# Designing a minibinder against a Sinosporangium sporulation protein

The starting design is an 88-residue minibinder that lays its first helix, the loop after it and its third and fourth strands against long loops and nearby helices of the target. That target is a sporulation and spore germination protein from Sinosporangium, or possibly one domain of it. Every structure and every effect on binding described here is a computed prediction, not a measurement.

Target sequence: MEGSSLVSVRRTALPVCTAALAMACGCGIQPTDVIDAGNPPWGPASGTRLYFVSGDRLATAGRPGDGLGPDRAVALLLRGPTRAERERGLTAALPAKLSVEVAIHGDTVTLTPGQALSRLAEGQLVCTAAEAHAARSGLPTSAVEVVVEAGPPTRCEEYLH

Starting design: SLEEKMKKMKEKAKELIEEYYKEIGYEEELSSPPKSYVIGDYVIVLVDVYKKDKPSKKPYSRYVYIFKIEDNKLINIGSFKLEDYFKQ

Co-folded model of the target and the binder:
């Protein structure tokens, strides 16, 4: 039972200086039974990847579940990054209250956000949907075309950079 | 008191994972509540995820979340999918 071979240690370093906090807070705040969560949990490397933003480029976060498909993956993306993902620098360029229609026709995914999006926000949708459809369909991501609104077909790689 | 500490560690780790799944919106994809176990200096939390778009008889994946116990802290050190558990 060697279940730890795939474990990647993801330590948000930086223990708070415990001695200073103890002196500042006094003895009554440090009962021996208090459990500190340390770093918040975050998703596995395997599963579904969602495309968020780090700086001025796309970056991914993992979520549990295989073969969720593009409509579910986009719905998860629209919930935004978790607290742990934000603490590691992930943000969203997508508007907070966006609703996106997702339609699938063979190797093509059509996304209808109903409003104009920045290039980064468009990339979040395109890459998340393309990868989710590819995974469900047994295709490479590069084989999935994505159409945003009535625009020309595009692909995830056009947004990576 | 060691027994009580370990019980608290198990429950806290389970709570952290429940909060994570709620935060990501997976409450309906869980087939059962998370289960936690103390093994040495670690707490292991198992989560069974139901495939939403194919809700057949037993189509789920199991995810393992690993916390290391350091003093009175739980440190999430990783997680992975236990693929062989759910292959049919």
């Amino acid at each position: 039972m060697e279940g730890s071979s795939l474990v990647s240690v993801r330590r948000t370093a930086l223990p708070v200086c415990t001695a200073a906090l103890a002196m500042a807070c006094g003895c009554g705040i440090q009962p021996t039974d208090v459990i500190d969560a340390g770093n918040p949990p975050w998703g596995p490397a395997s599963g579904t990847r969602l495309y968020f933003v780090s700086g001025d480029r796309l970056a991914t976060a993992g979520r549990p579940g295989d073969g969720l498909g593009p409509d579910r993956a986009v719905a998860l993306l629209l919930r935004g990054p978790t607290r742990a993902e934000r603490e590691r620098g992930l943000t969203a360029a997508l508007p907070a209250k966006l609703s996106v229609e997702v339609a699938i026709h063979g190797d093509t995914v059509t996304l209808t956000p109903g409003q104009a999006l920045s290039r980064l926000a468009e990339g979040q949708l395109v890459c998340t949907a393309a990868e989710a459809h590819a995974a469900r369909s047994g295709l490479p991501t590069s084989a999935v075309e994505v159409v945003v609104e009535a625009g020309p077909p595009t692909r995830c790689e056009e947004y990576l950079h | 008191s060691l027994e009580e500490k370990m019980k608290k560690m198990k429950e806290k780790a389970k709570e952290l994972i429940e909060e994570y799944y709620k935060e990501i919106g997976y409450e309906e994809e869980l087939s059962s509540p998370p289960k936690s176990y103390v093994i040495g200096d670690y707490v292991i939390v198992l989560v069974d995820v139901y495939k939403k778009d194919k809700p057949s008889k037993k189509p789920y994946s199991r995810y393992v979340y690993i916390f290391k116990i350091e003093d009175n802290k739980l440190i999430n050190i990783g997680s992975f999918k236990l693929e062989d558990y759910f292959k049919q």

The binder's helix 1 runs from target Asp33 and Ile35, past Pro41, to Pro64 and Arg79. Strand 4 lies alongside target Asp36 and also reaches Asp66, while strand 3 touches target Pro44 and Pro64. Each variant is made from, and compared with, the best design so far, called the incumbent. Substituted residues always belong to the binder.

## Helix 1 and the strands

Problem: What is the effect of leucine in place of Tyr20, in helix 1?

Solution: The result is a large predicted loss. Tyr20 packs against target Pro41, Trp42 and Gly43 and hydrogen-bonds to the Gly43 backbone, whereas leucine only grazes target Thr82. The binder shifts, and its Met9, Ile17 and Tyr63 lose packing contacts too. Leucine is shorter and has neither a flat ring nor a hydroxyl, so it probably cannot anchor this stretch of loop.

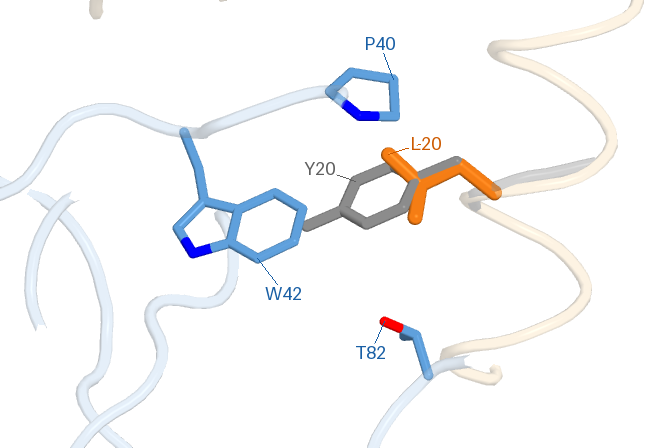
Leucine in place of Tyr20 near target Pro40, Trp42 and Thr82, with the designs superimposed, the old side chain gray, the new one orange and target residues blue. Only one of the repeated predictions is pictured each time, with dashes for its possible hydrogen bonds; the text follows the consensus of the predictions, so the two can differ.

Problem: How does the design fare with tyrosine in place of Phe67 in strand 3 and arginine in place of Lys81 in strand 4?

Solution: Predicted affinity is higher, and this variant becomes the incumbent. Either ring at 67 only brushes target Pro41. Arginine keeps the salt bridge to target Asp66 but packs against Ser46, where lysine packed against Asp66 itself. Binder Tyr65 gains packing on target Pro41 and Tyr63 bonds to the Ser46 backbone, although binder Gly25 and Asn72 lose backbone hydrogen bonds. Arginine's broad charged group may suit this spot, but the pair does not separate the two effects.

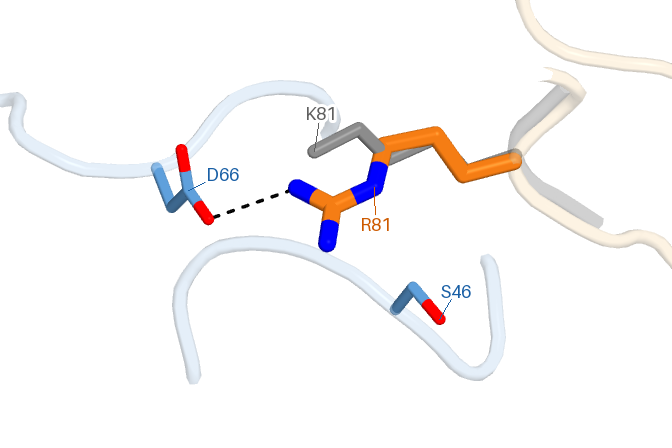
Arginine in place of Lys81, with target Ser46 and Asp66.

Problem: What follows from leucine in place of Tyr20 together with histidine in place of Tyr60, in strand 3?

Solution: The pair is predicted to be severely damaging, and no reliable binding pose emerges. In the incumbent, Tyr20 rests on target Pro40, Pro41, Trp42 and Thr82, while Tyr60 packs on Gly65 and hydrogen-bonds to Asp66. Leucine at 20 was costly alone and may be enough to explain this, leaving histidine's effect unknown.

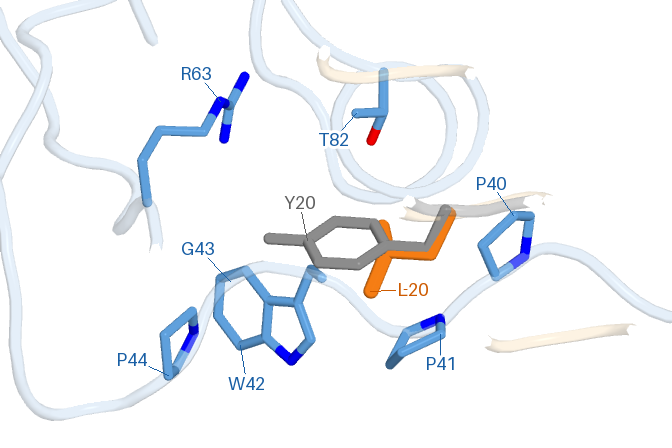
Leucine in place of Tyr20, superimposed near target Pro40 to Pro44, Arg63 and Thr82.

Problem: Does isoleucine in place of Met9, early in helix 1, make a difference?

Solution: It is predicted to be tolerated, with no clear benefit, so the incumbent stays. Both side chains pack on target Ile35, suggesting that either hydrophobic shape serves. Binder Asn72 and Asn76 pick up hydrogen bonds to target Asp36 and Asn39 without changing the outcome.

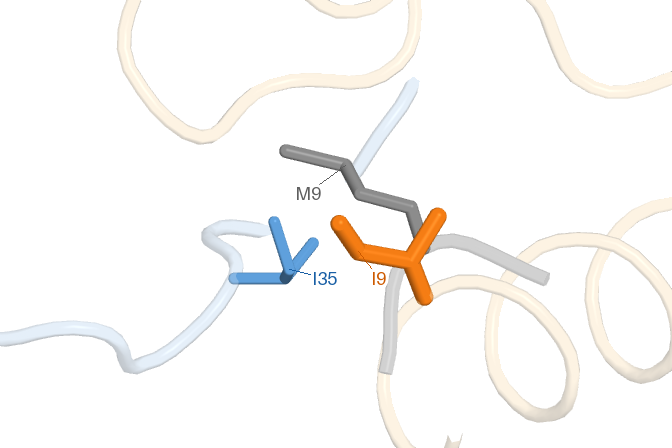
Isoleucine in place of Met9, beside target Ile35.

Problem: What happens with tryptophan in place of Tyr60 and phenylalanine in place of Ser79, in strand 4?

Solution: Predicted affinity is much lower. Tryptophan packs on target Gly65 and Leu68 but lacks the tyrosine's hydrogen bonds to Asp66. Ser79 sits against target Pro44, whereas phenylalanine meets Gly62 in a shifted pose. Binder Tyr63 and Tyr65 lose their packing on target Pro44 and Pro41, and a new salt bridge from Glu19 to target Arg83 does not compensate. Added bulk may displace the binder, though either substitution could be responsible.

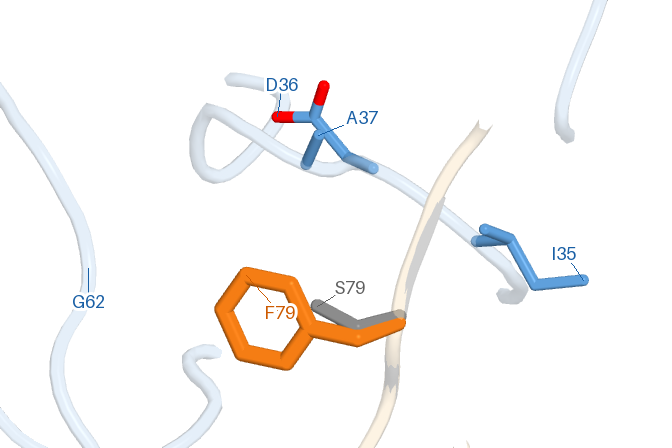
Phenylalanine in place of Ser79, with the designs superimposed and target Ile35, Asp36, Ala37 and Gly62 drawn.

Problem: How does glutamine in place of Leu16, midway along helix 1, compare?

Solution: Predicted affinity is essentially unchanged, and the substitution is not kept. Leu16 only skims target Gly38 to Pro41, while glutamine packs on Ala37. Binder Val49 gains contact with target Pro64, and Glu29 loses its salt bridge to target Arg72. This lightly engaged position apparently need not be hydrophobic.

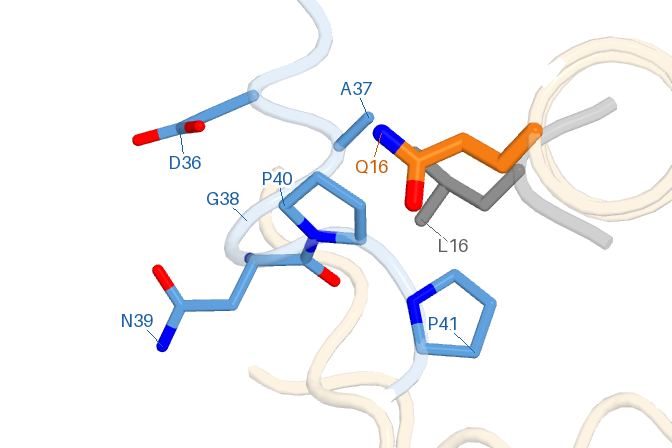
Glutamine in place of Leu16, along target Asp36 to Pro41.

Problem: What comes of lysine in place of Glu70, in strand 3, combined with lysine in place of Arg81?

Solution: The combination brings a large predicted loss. Position 70 has no consistent target contact with either charge. Lys81 retains the salt bridge to target Asp66 but not the packing on Ser46. The pose moves, and binder Tyr65 and Asn76 come away from target Pro41. Losing arginine is a plausible cause, but an indirect effect of the charge reversal at 70 cannot be excluded.

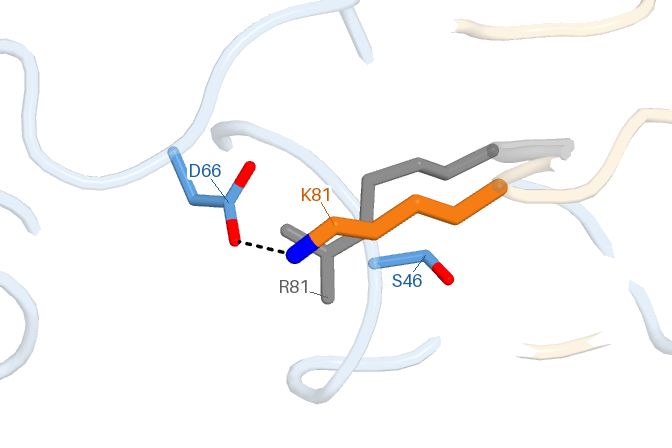
Lysine in place of Arg81, with the designs superimposed near target Ser46 and Asp66.

## Around the target's Pro64 and Trp42

Problem: What is the effect of leucine in place of Tyr26, in the loop after helix 1, with histidine in place of Asn76, in strand 4?

Solution: The pair is predicted to be advantageous and is carried forward. Leucine preserves the packing on target Pro64 and Leu76 while giving up tyrosine's hydrogen bond to the Pro64 backbone. Asn76 packs only on target Pro41. Histidine adds packing and a backbone-directed hydrogen bond at target Trp42, and its own backbone bonds to Asn39. Binder Tyr20 also reaches target Pro64, and Ser61 bonds to Asp66, though some hydrogen bonds elsewhere lapse. A polar ring seems well matched to a loop offering both rings and exposed backbone, but the credit belongs to the pair.

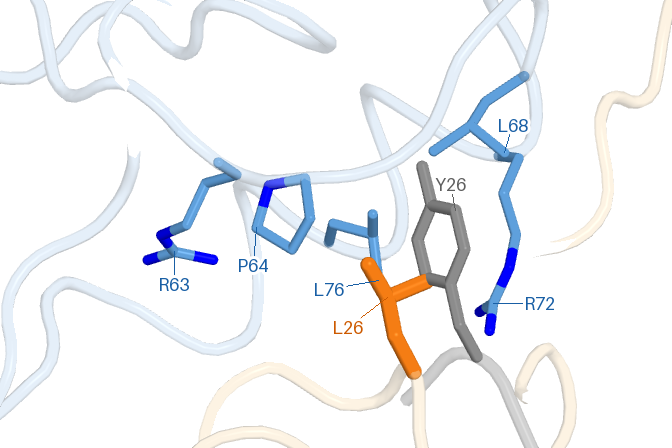
Leucine in place of Tyr26, among target Arg63, Pro64, Leu68, Arg72 and Leu76.

Problem: How does the binder respond to phenylalanine in place of Leu26 and tryptophan in place of Tyr65, in strand 3?

Solution: Predicted affinity falls sharply, and the variant cannot be placed on the target with confidence. Leu26 had packed on target Pro64 and Leu76, with Tyr65 lightly touching Trp42, Pro44 and Pro64. Since earlier designs accommodate tyrosine at 26, crowding by tryptophan at 65 is a reasonable but unproven suspect.

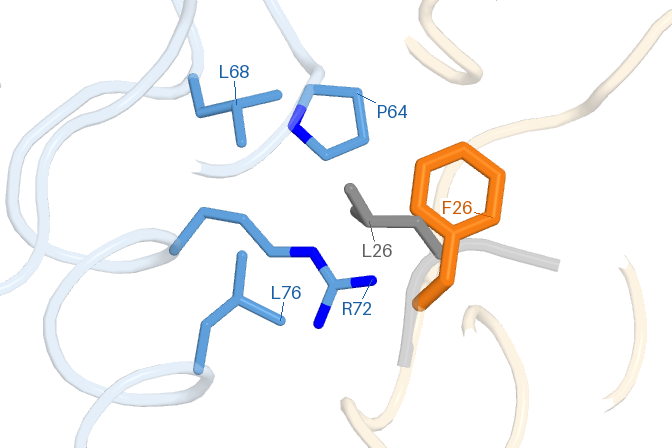
Phenylalanine in place of Leu26, superimposed near target Pro64, Leu68, Arg72 and Leu76.

Problem: What about arginine in place of Tyr21, in helix 1, and valine in place of Ile75, in strand 4?

Solution: This is a large predicted loss, with no dependable pose. In the incumbent, Tyr21 packs on target Pro64, whereas Ile75 scarcely meets Ala37 and Asn39. Aromatic rings pack well against proline, and arginine would bring positive charge to a region that already has target arginines. That makes position 21 the likelier cause, although this pair cannot establish it.

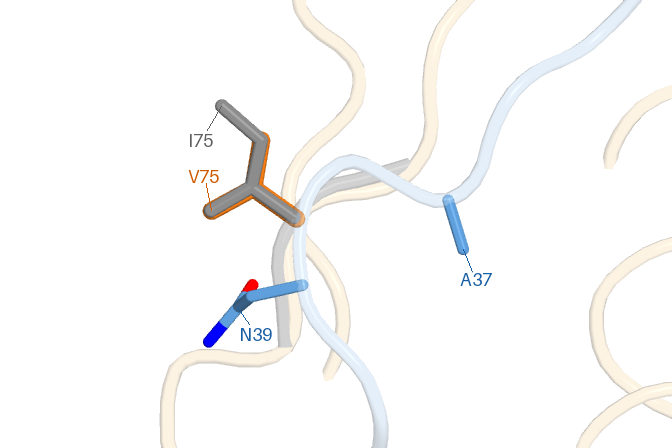
Valine in place of Ile75, superimposed beside target Ala37 and Asn39.

## Strand 4 and the surrounding interface

Problem: What does threonine in place of Ile77, in strand 4, do?

Solution: It gives a predicted gain and joins the incumbent. Both residues make only glancing contact with target Trp42. Elsewhere, binder Ser79 now packs on Trp42 and Lys8 forms a salt bridge with target Asp33, while His76 loses its bond to the Trp42 backbone. Threonine is smaller and more polar yet still favors strands, so it may let its neighbors settle. Its own contacts do not explain the gain.

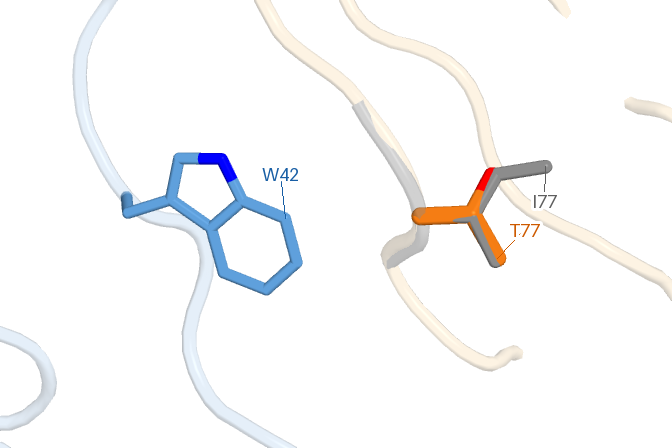
Threonine in place of Ile77, beside target Trp42.

Problem: In this new background, what is the effect of isoleucine in place of Met9?

Solution: The prediction is again neutral, and methionine stays. Isoleucine takes over the packing on target Ile35, which binder Asn72 now touches as well. The position seems indifferent between these two hydrophobic residues.

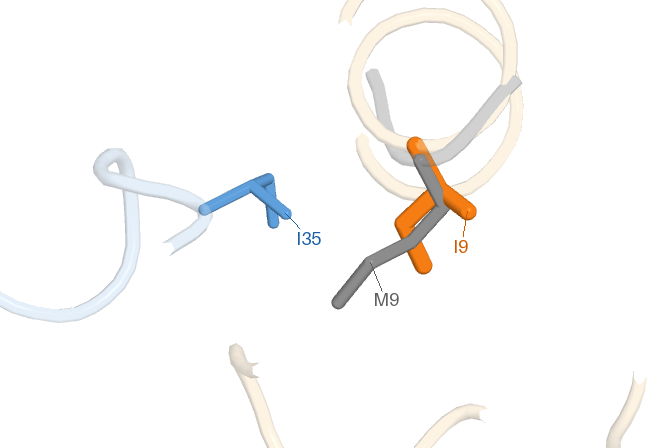
Isoleucine in place of Met9, with target Ile35.

Problem: How do threonine in place of Ser61 and tryptophan in place of Tyr63, both in strand 3, perform?

Solution: Together they are predicted to be strongly damaging. Threonine keeps serine's hydrogen bond to target Asp66. Tryptophan still packs on target Pro44 and Pro64 and adds Gly47 and Gly65, but loses tyrosine's hydrogen bonds to the Gly65 backbone and Asp66. Binder Lys8, Lys12 and Leu16 also lose their contacts with target Asp33, Ile35 and Ala37. Extra packing may be a poor trade for a well-placed hydroxyl, though threonine's share is unresolved.

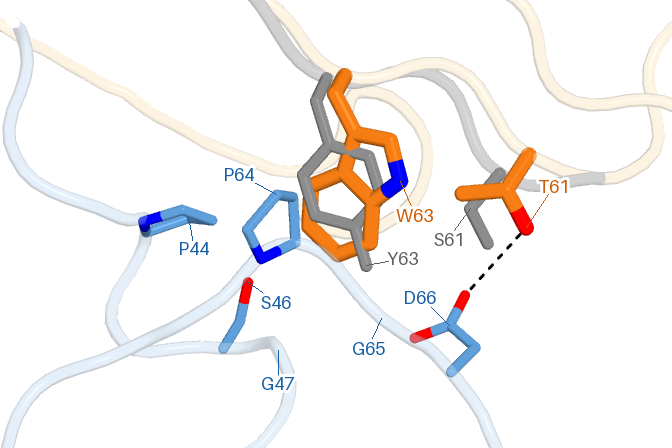
Tryptophan in place of Tyr63 and threonine in place of Ser61, near target Pro44, Gly47, Pro64, Gly65 and Asp66.

Problem: What happens when lysine in place of Arg81 is the only substitution?

Solution: Predicted affinity is far lower. Lysine keeps both the salt bridge to target Asp66 and the packing on Ser46, so the local contacts do not account for the loss. Elsewhere, binder Lys52 loses its backbone bond to target Asp66 and its packing on Leu68, and Lys12 slides from target Ile35 to Ala37. Arginine's flat guanidinium group may hold this region in a better geometry. Here, positive charge alone is not enough.

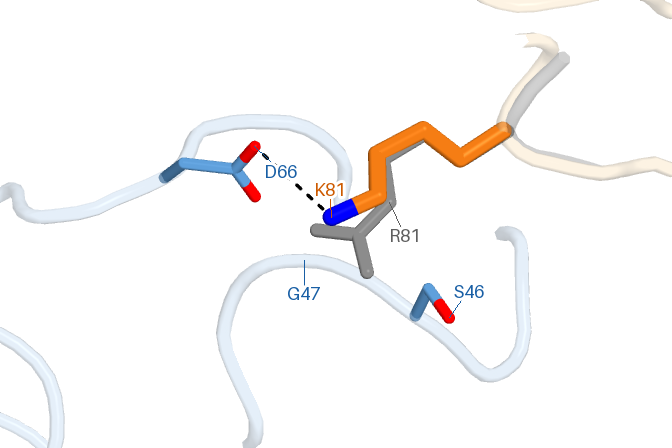
Lysine in place of Arg81, with target Ser46, Gly47 and Asp66.

Problem: And valine in place of Ile75 on its own?

Solution: This is predicted to be tolerated, without displacing the incumbent. Either residue just brushes target Asn39, and binder Asp53 gains contact with target Gly67. The result points to arginine at 21 as the cause of the earlier paired loss, although the background now differs.

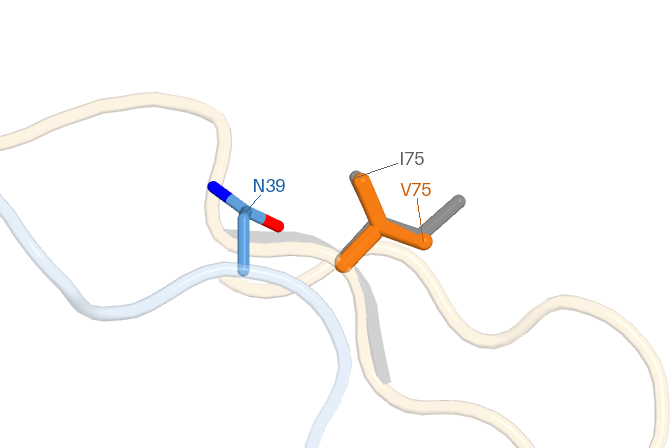
Valine in place of Ile75, beside target Asn39.

Problem: What is the effect of aspartate in place of Ile24, at the end of helix 1?

Solution: A large predicted loss follows, and no trustworthy pose is found. Ile24 packs against target Arg63 and Pro64. Nearby arginines might seem to invite an acid, but aspartate removes hydrophobic surface and probably puts a charge where it is poorly solvated.

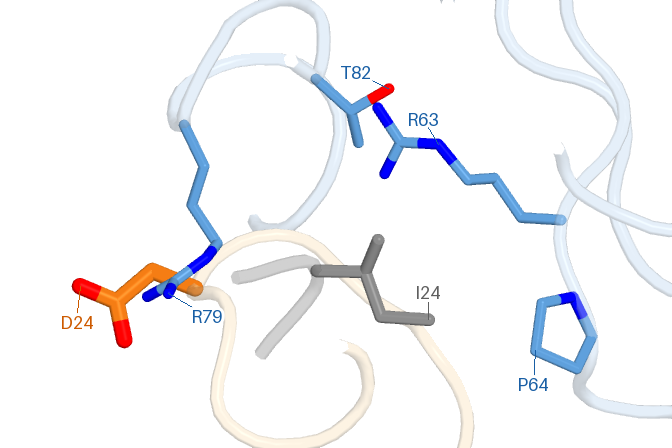
Aspartate in place of Ile24, superimposed near target Arg63, Pro64, Arg79 and Thr82.

## What this target wants from a binder

The best design carries Leu26, Tyr67, His76, Thr77 and Arg81. Its predicted affinity is much higher than that of the starting design, and its interface is modelled with confidence.

Final design: SLEEKMKKMKEKAKELIEEYYKEIGLEEELSSPPKSYVIGDYVIVLVDVYKKDKPSKKPYSRYVYIYKIEDNKLIHTGSFRLEDYFKQ

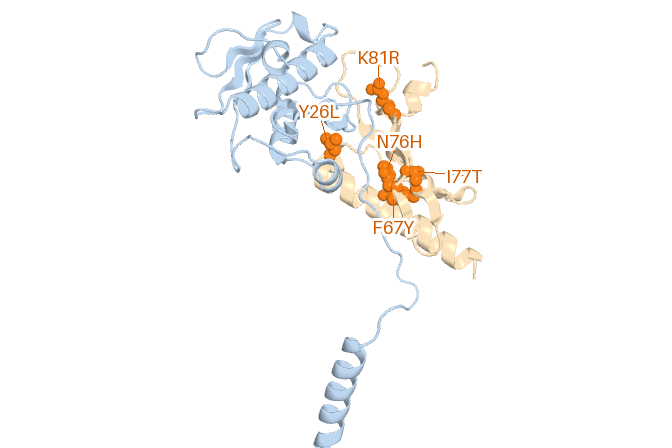
The whole final complex, with the target pale blue, the binder pale orange and side chains that differ from the start as orange spheres.

The predictions favor hydrophobic and aromatic packing around the target's prolines. Binder Tyr20 covers target Pro41 and Pro64 and bonds to the Gly43 backbone, while Tyr21, Ile24, Leu26 and Tyr63 gather around Pro64. At target Asp66 they favor arginine at binder position 81, accompanied by hydroxyl groups at 61 and 63. Along target Trp42 they favor threonine at 77 with a small Ser79 and a polar ring at 76, although histidine there was tested only alongside Leu26.

Toward the other end, binder Leu74 pairs its backbone with target Asp36, and Met9 packs on Ile35. There is more freedom here, with isoleucine at 9, glutamine at 16 and valine at 75 each predicted to be tolerated.

The clearest things to avoid are leucine at 20, aspartate at 24 and lysine at 81. On the weaker evidence of paired substitutions, the predictions also disfavor arginine at 21, phenylalanine at 79 and tryptophan at 60, 63 or 65.